Side-chain requirements of a minibinder against a Kineococcus anti-anti-sigma factor

An arginine stands out from a helix of the anti-anti-sigma factor from Kineococcus, placing a positive charge beside a surface made largely of alanine, valine and leucine. This surface is the site addressed by an 88-residue minibinder, which is altered here through successive variants, each built on the running best and compared with it. The structures are computed rather than measured, so every effect on binding drawn from them is a prediction.

Target sequence: MSTPSPEPSSPRSPDLREDRPDGLVTVERDGDRVLVHLSGEIDDELRLDLDEAAARVGTLLRSRPRAGGDAVHVEATGVSFMDSAGAAFLARLAVLARPARVSVAPSRTVAFLLDVTALADVLDVTGDVIEDVTGDVTDPDGRAGF

Starting binder sequence: SQEFKQKLFKGFEEEYNVMVKKLNPEDKKRFLELKERFKRLVNNPKVSINLLKLFLSAFGFIYALEVGGDEKAPYKFVERVFEKARAQ

Structure prediction before any mutation:
């Protein structure tokens, strides 16, 4: 059994952001669609930012009432952890975008979450997620998901 | 604890029995499958409470996609399930 190292790191300076591997959500318009970027740990600590992002997505979608195909794309390949706050956020985007769809480029963690919760049935999971472990994307192991 | 997971399932089932009445026949079949999946997660000792909460959040939103309604309803659903579990 491996011993965990639960040592809290002391901040060296209040203005340091070098260890911002924590959750981040940003929203931007990309032509006819809305791009949402997620990275790091997407959990309840990010809830206010996620709520603000969802509201902004809704606003941007209403400024373009007719979006074909995927109206929203979520770039989530940089997400290292996601809990119910993140799952709720993705599902909320799907609701906001109806009748248009939402695509998600997941990390392995996000892909597992989407499969377990059946959210993969209501989102368009896209993109060839390149796992850096081997650097080989052409053979993604037909064992994914199950 | 495993006892609390069973309480979560009981609370979920009470909410589910009301929610299912608003679904058309095709969606009733789909949502029964989701209920069975939740039951299996509840009975798996390796599944954390956090994973169960994640499933419940997704369930609430998937339901809202089919029935419509208040944007807050999925969050209230999760709250009600946990409240019922804590009340025994």
């Amino acid at each position: 059994m491996s011993t965990p190292s639960p040592e809290p790191s002391s901040p060296r300076s209040p203005d340091l952001r070098e260890d911002r591997p924590d959750g981040l959500v940003t929203v931007e318009r990309d032509g006819d669609r809305v791009l949402v970027h997620l990275s790091g740990e997407i959990d309840d600590e990010l809830r206010l930012d996620l709520d603000e992002a969802a509201a902004r997505v809704g606003t941007l979608l209403r400024s373009r009432p007719r979006a074909g195909g995927d109206a929203v794309h979520v770039e989530a390949t940089g997400v290292s952890f996601m809990d119910s706050a993140g799952a709720a956020f993705l599902a909320r985007l799907a609701v906001l975008a109806r009748p248009a769809r939402v695509s998600v480029a997941p990390s392995r963690t996000v892909a597992f979450l989407l499969d377990v919760t059946a959210l993969a049935d209501v989102l368009d999971v896209t993109g060839d997620v390149i796992e850096d472990v081997t650097g080989d994307v052409t053979d993604p192991d037909g064992r994914a998901g199950f | 604890s495993q006892e609390f997971k069973q309480k979560l399932f009981k609370g979920f089932e009470e909410e589910y029995n009301v929610m299912v009445k608003k679904l058309n026949p095709e969606d009733k079949k789909r949502f029964l499958e989701l209920k069975e999946r939740f039951k299996r997660l509840v009975n798996n000792p390796k599944v954390s409470i956090n994973l169960l909460k994640l499933f419940l959040s997704a369930f609430g939103f998937i339901y809202a996609l089919e029935v419509g309604g208040d944007e807050k309803a999925p969050y209230k659903f999760v709250e009600r399930v946990f409240e019922k579990a804590r009340a025994q």

The arginine is the target's Arg92, and in the starting design it forms a salt bridge with the binder's loop residue Glu71. The binder's third helix lies across the site, presenting Leu54, Phe55, Ala58, Phe61, Ile62 and Leu65, while Arg37 reaches over from the second helix. All mutations are in the binder. Among the residues discussed, those numbered up to 75 are the binder's and those above 80 are the target's.

The variant Arg37→His/Lys53→Trp ranks lower than the starting design. Arg37 originally hydrogen-bonds to the target backbone at Asp115 and Val116, whereas Lys53, on the third helix, has no stable partner. The variant cannot be placed reliably on the target, so there are no new contacts to interpret, and the effect cannot be assigned to either ring.

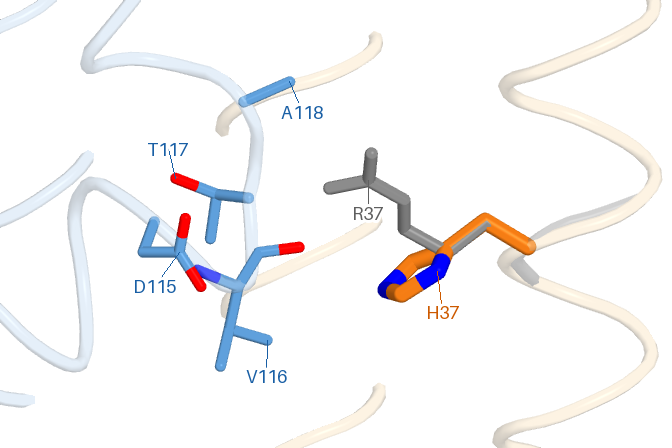
Arg37→His near target Asp115 and Val116, with the variant laid onto the earlier pose; in the close-ups the old side chain is gray, the new one orange and the target's residues blue. In every panel, a dashed line is a polar contact in that particular model; a bond that most other predictions lack is treated as absent in the text.

Leu34→Thr leaves the ranking essentially unchanged and is not retained. Both side chains only graze the target's Ala118 from the second helix. Elsewhere the binder picks up packing against Val137 and Phe146, and Ile62 loses Ala118, without net benefit. Position 34 appears too peripheral for its hydrophobic bulk to matter.

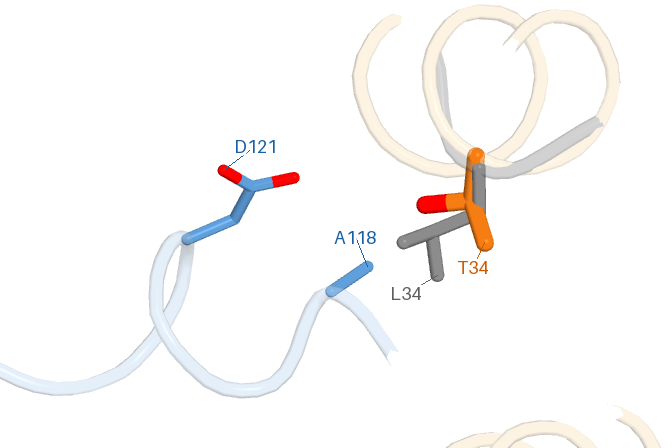
Leu34→Thr with target Ala118 and Asp121, the old binder laid onto the new pose.

Ala64→Val/Glu71→Asp is superior by the score and becomes the running best. Ala64, on the third helix, has no lasting contact, but valine reaches the target's Val95, and the backbone hydrogen bond to Arg98 passes from Leu65 to Val64. The shorter Asp71 keeps the salt bridge with Arg92 and also packs against that residue and Val95. A closer fit around Val95 is a plausible cause, although the two contributions cannot be separated.

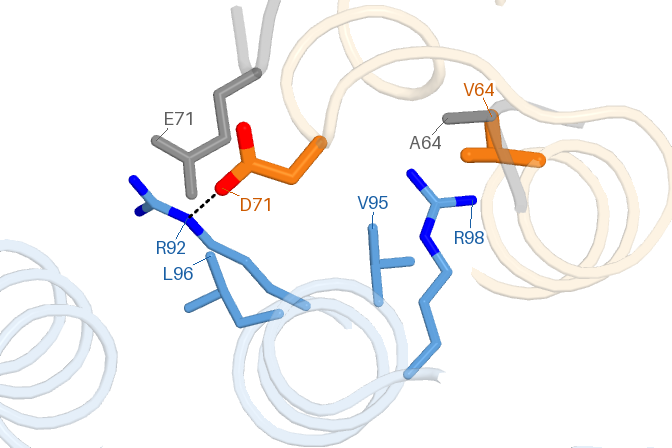
Ala64→Val/Glu71→Asp beside target Arg92, Val95, Leu96 and Arg98.

With Leu65→Phe/Gly69→Met, the design ranks lower. Leu65 nestles among the target's Ala94, Val95, Arg98 and Val122, of which phenylalanine retains only Val95. Methionine in the following loop gives up the faint contact of Gly69 with Arg98. Val64 also loses its hydrogen bond, and Leu54 its packing on Ala87. The flat ring may fit poorly where a branched side chain sits well, or the loop may need the flexibility of glycine.

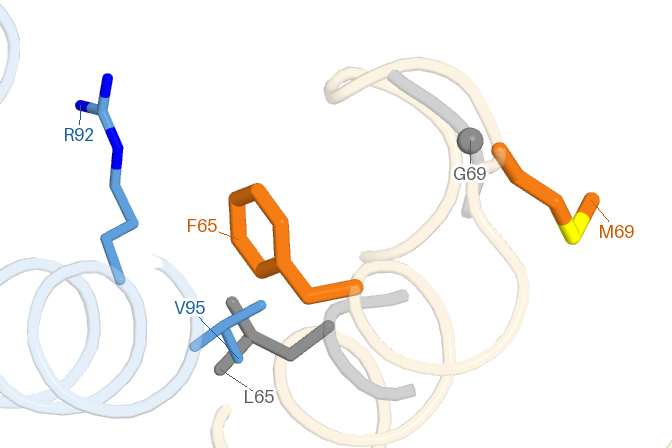
Leu65→Phe/Gly69→Met with target Arg92 and Val95, the old binder laid onto the new pose.

The pair Arg37→Trp/Phe61→Val is far inferior by the score. In the running best, the ring of Phe61 covers the target's Ala88, Ala91, Arg92 and Val95, and the variant yields no dependable binding arrangement. Valine is probably too short to cover this central patch, but the bulky tryptophan, replacing a hydrogen-bond donor beside the target backbone, could also be responsible.

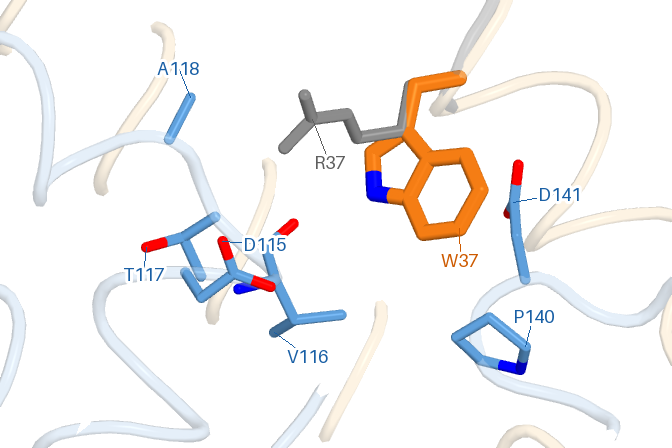
Arg37→Trp near target residues Asp115 to Ala118, with the variant laid onto the earlier pose.

A lower rank follows from Leu34→Glu/Arg40→Gln, both on the second helix. Where leucine merely brushes Ala118, glutamate brings a negative charge close to the target's Asp121. Position 40 stays clear of the target with either side chain. Since threonine is tolerated at position 34, repulsion is a likelier explanation than the loss of leucine, though removing the charge of Arg40 may contribute.

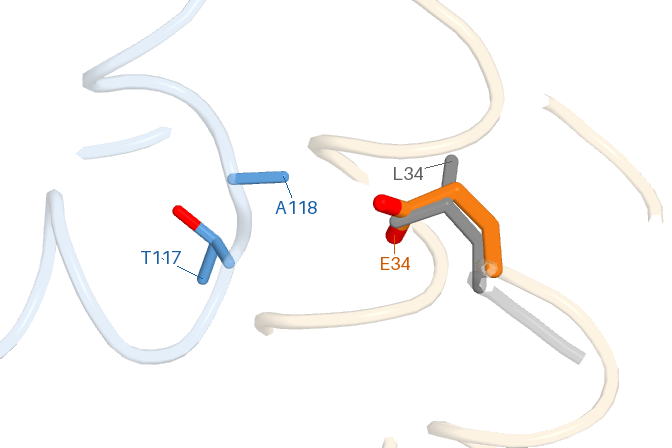
Leu34→Glu beside target Thr117 and Ala118.

Lys72→Met ranks level with the running best and is set aside. Neither residue at this fourth-helix position holds a contact with the target. The backbone hydrogen bond to Arg98 simply moves from Val64 back to Leu65, an exchange of little apparent consequence.

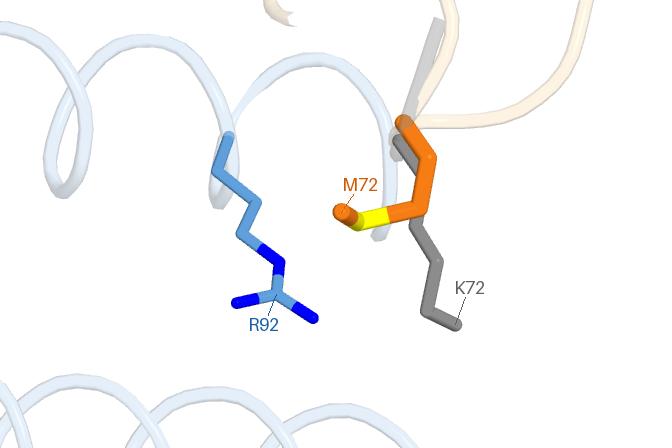
Lys72→Met shown with target Arg92.

Phe55→Ile/Leu65→Glu ranks far lower. Phe55 normally rests on the target's Thr117, and Leu65 on the largely nonpolar patch around Val95 and Val122. No trustworthy pose emerges for the variant. Burying a carboxylate in that patch would be costly even with Arg98 nearby, but the loss of the ring at position 55 is an equally untested explanation.

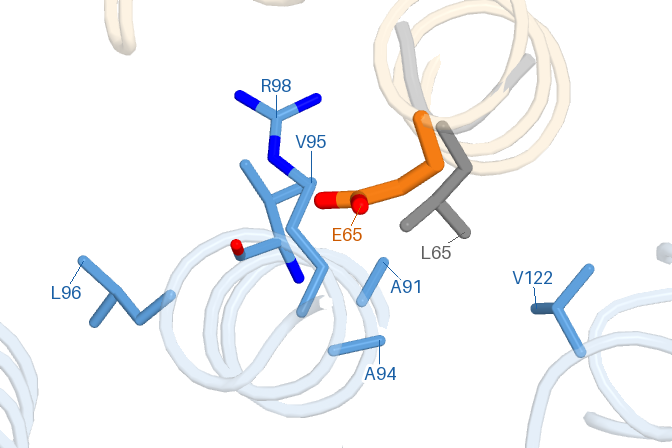
Leu65→Glu among target Ala94, Val95, Arg98 and Val122, with the variant laid onto the earlier pose.

The single mutation Ile62→Gln is inferior by the score. Isoleucine packs from the third helix against the target's Ala118, Leu119 and Val122, whereas glutamine only skims these residues and Thr117. The hydrogen bond from Val64 to Arg98 disappears as well. These nonpolar side chains offer an amide little in return for leaving water, which suggests that the position needs a hydrophobic residue.

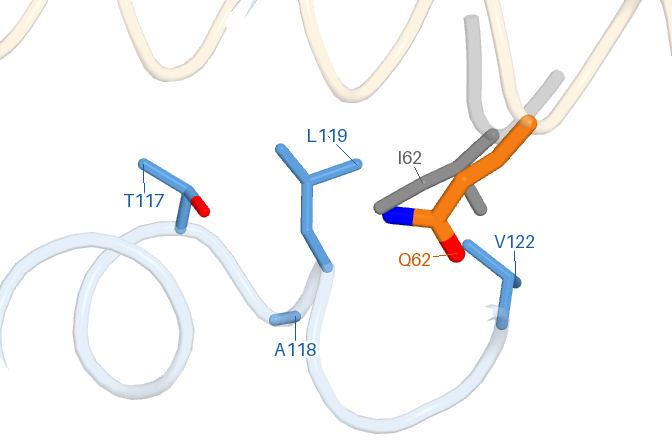
Ile62→Gln beside target Thr117, Ala118, Leu119 and Val122.

Ser57→Tyr/Lys72→Met ranks higher, and both mutations are carried forward. Ser57, on the third helix, scarcely reaches the target's Ser84, but tyrosine lies against both Ser84 and Ala88. Met72 makes only a marginal contact with Arg92. Because Lys72→Met alone is neutral in the same background, the gain most likely comes from the tyrosine, whose broad ring can cover small target side chains.

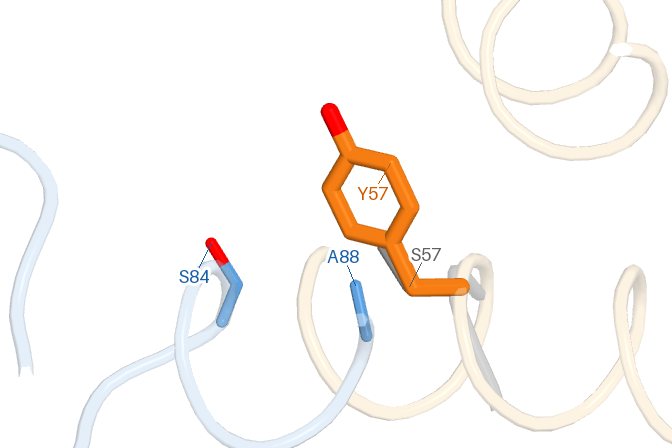
Ser57→Tyr against target Ser84 and Ala88.

Leu54→Ala is far superior by the score and gives the new running best. Leucine touches the target's Asp83, Ser84, Ala87, Leu113 and Thr117, while alanine keeps only Ser84. However, the binder's Asn50 now packs on Asp83 and hydrogen-bonds to the backbone of Ser84, and Leu41 meets Val116. The inference is that leucine props this end of the helix away from the target, and that a smaller residue lets its neighbours settle. A side chain with many contacts can thus still be an obstacle.

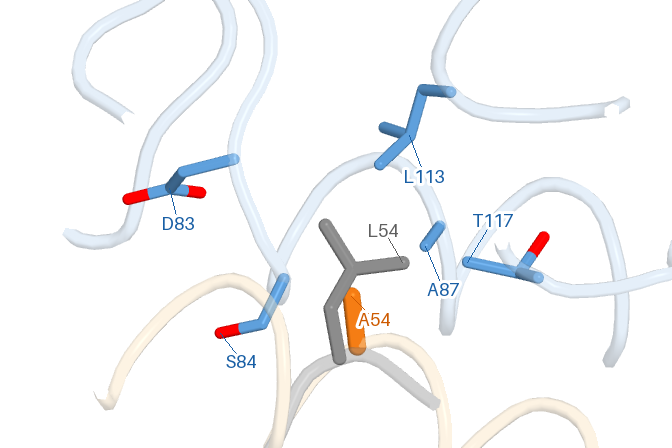
Leu54→Ala with target Asp83, Ser84, Ala87, Leu113 and Thr117.

Phe61→Tyr makes no appreciable difference to the rank, so phenylalanine stays. The tyrosine ring covers the same target residues, Ala88, Ala91, Arg92 and Val95, although Ile62 loses its packing on Leu119 and Tyr75 its packing on Arg92. The shared ring seems to do the work, with the hydroxyl tolerated but adding nothing.

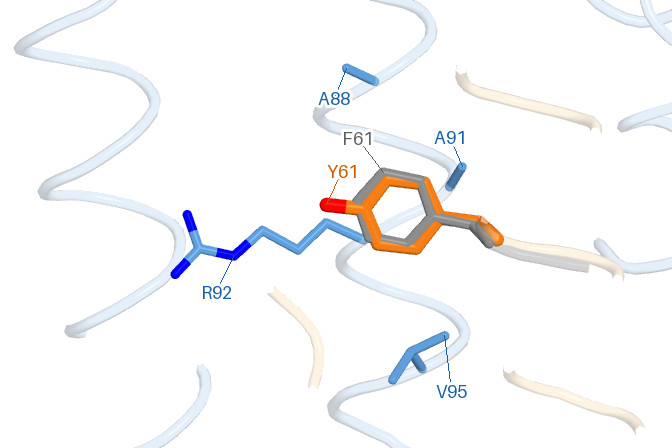
Phe61→Tyr over target Ala88, Ala91, Arg92 and Val95.

For Arg37→Ser the rank is again about the same, and arginine is kept. Serine forfeits both the hydrogen bonding to the backbone of Asp115 and Val116 and the packing on Ala118. These contacts therefore look dispensable, at least in this background. That cautions against blaming their loss for the earlier results with histidine and tryptophan, where ring bulk or the accompanying mutations may matter more.

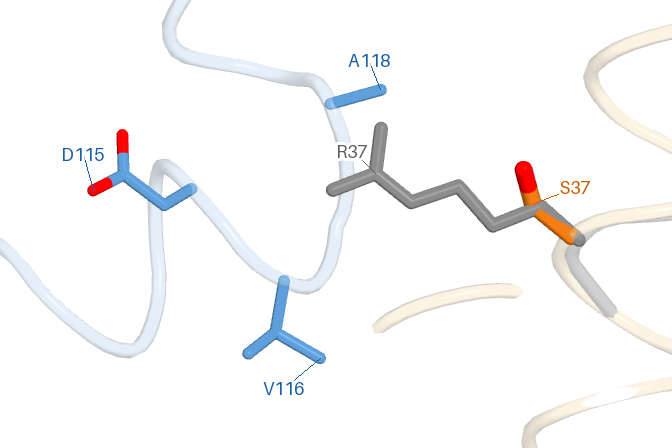
Arg37→Ser near target Asp115, Val116 and Ala118.

Lys53→Thr is on a par with the running best and is not adopted. Lysine by now packs against the target's Ser84, and threonine does likewise. The contact apparently requires neither a long side chain nor a positive charge.

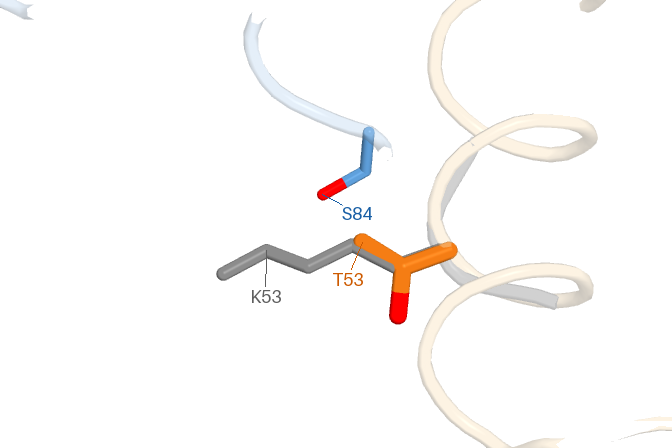
Lys53→Thr beside target Ser84.

The combination Ala54→Tyr/Asp71→Leu ranks far lower. Tyrosine extends beyond Ser84 to pack on the target's Asp83 and Leu113 and to hydrogen-bond with the backbone of Met82, but Asn50 loses its hold on Asp83 and Ser84. Leu71 lies against Val95 and Leu96 and cannot form the salt bridge that aspartate makes with Arg92. Renewed crowding at position 54 would agree with the leucine result, although the missing charge pair may account for some or all of the decline.

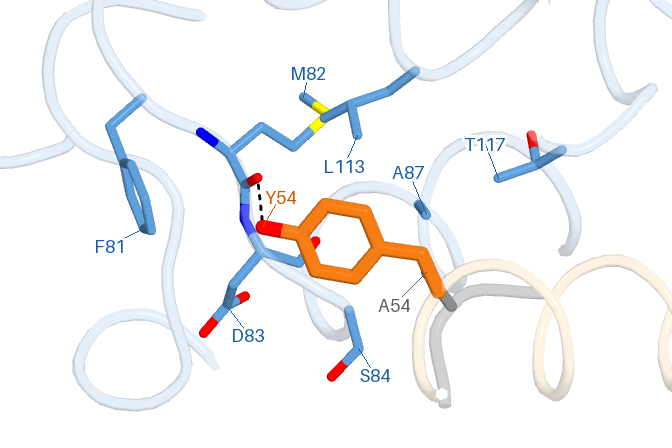
Ala54→Tyr with target Met82, Asp83, Ser84 and Leu113.

Leu41→His ranks neither higher nor lower to any real degree, and leucine remains. On the second helix, packing against the target's Val116 gives way to a hydrogen bond with the backbone of the same residue. The nonpolar and polar interactions appear to be of similar value at this edge of the site.

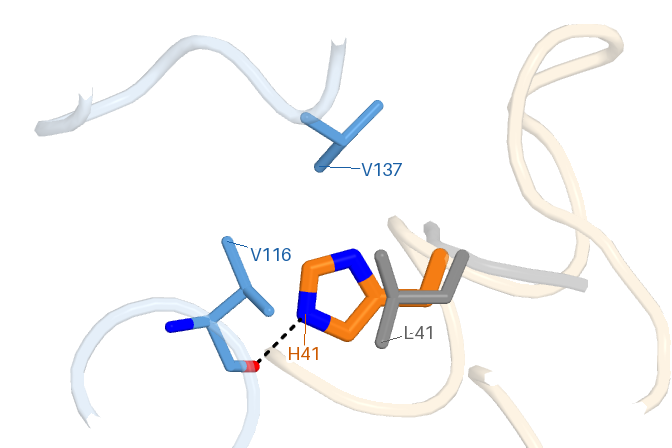
Leu41→His near target Val116 and Val137.

By the score, Tyr57→Glu is far inferior. Glutamate still lies against the target's Ser84 and Ala88, yet Asn50 loses its packing on Asp83 and its hydrogen bonds to Ser84. A carboxylate is probably a poor cover for this patch, being costly to shield from water and not far from the acidic Asp83, and it may unsettle the adjacent polar contacts.

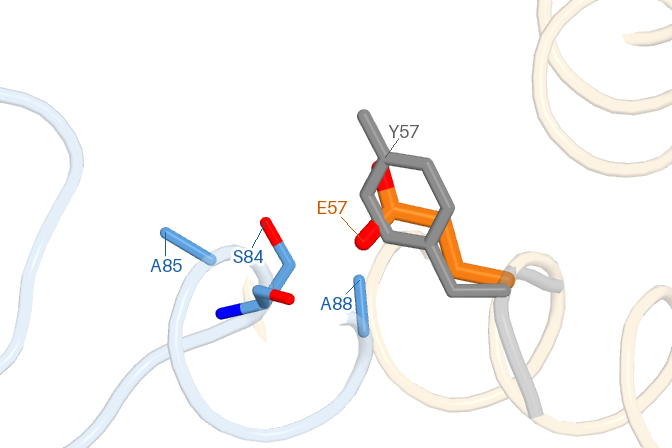
Tyr57→Glu against target Ser84, Ala85 and Ala88.

Lys46→Asp/Tyr57→Phe ranks about even with the running best and is not taken up. Phenylalanine reproduces the packing of tyrosine on the target's Ser84 and Ala88. In the loop before the third helix, aspartate drops the slight contacts of Lys46 with Thr138 and Phe146, and Leu51 also leaves Phe146. Unless the two mutations offset each other, the ring matters at position 57 and its hydroxyl does not.

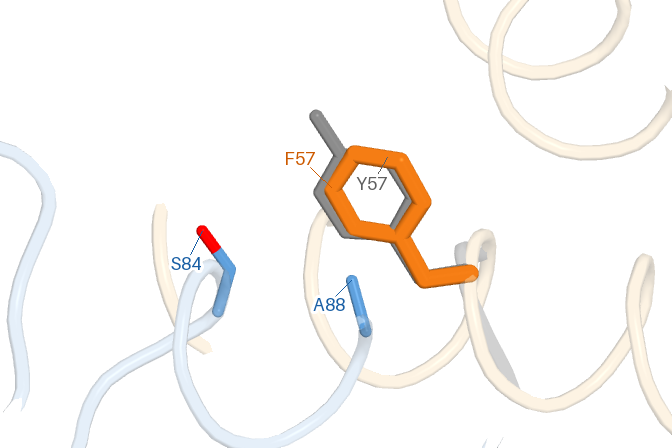
Tyr57→Phe against target Ser84 and Ala88.

The best design overall carries Leu54→Ala/Ser57→Tyr/Ala64→Val/Glu71→Asp/Lys72→Met. It ranks far higher than the starting design, and its interface is predicted with confidence.

Final binder sequence: SQEFKQKLFKGFEEEYNVMVKKLNPEDKKRFLELKERFKRLVNNPKVSINLLKAFLYAFGFIYVLEVGGDDMAPYKFVERVFEKARAQ

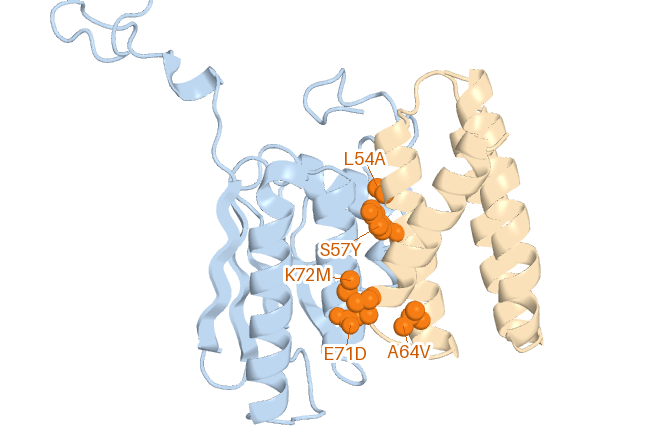
The whole final complex, with the target in pale blue, the binder in pale orange and the side chains that differ from the start as orange spheres.

Against this target, the predictions favor a binder whose third helix carries the interface with side chains graded in size. Position 54 is best kept small, as alanine, apparently so that Asn50 can reach the target's Asp83 and Ser84. Positions 57 and 61 suit aromatic rings, either phenylalanine or tyrosine, laid over the stretch from Ser84 to Val95. Branched hydrophobic residues are favored at 62, 64 and 65, facing the target's Leu119, Val122 and Val95, while Phe55 and Ala58 rest on Thr117. Aspartate at 71 pairs with Arg92. The evidence for positions 55, 64, 65 and 71 comes from double mutations and is correspondingly less certain.

The predictions argue most directly against leucine at 54, glutamate at 57 and glutamine at 62. More tentatively, they disfavor tyrosine at 54, a small residue at 61, a ring or an acid at 65, loss of the charge at 71, and an acid at 34 near the target's Asp121. Positions 37, 41, 46, 53 and 72 each accept at least one quite different side chain, so predicted binding appears to depend much less on these than on a close fit along the third helix.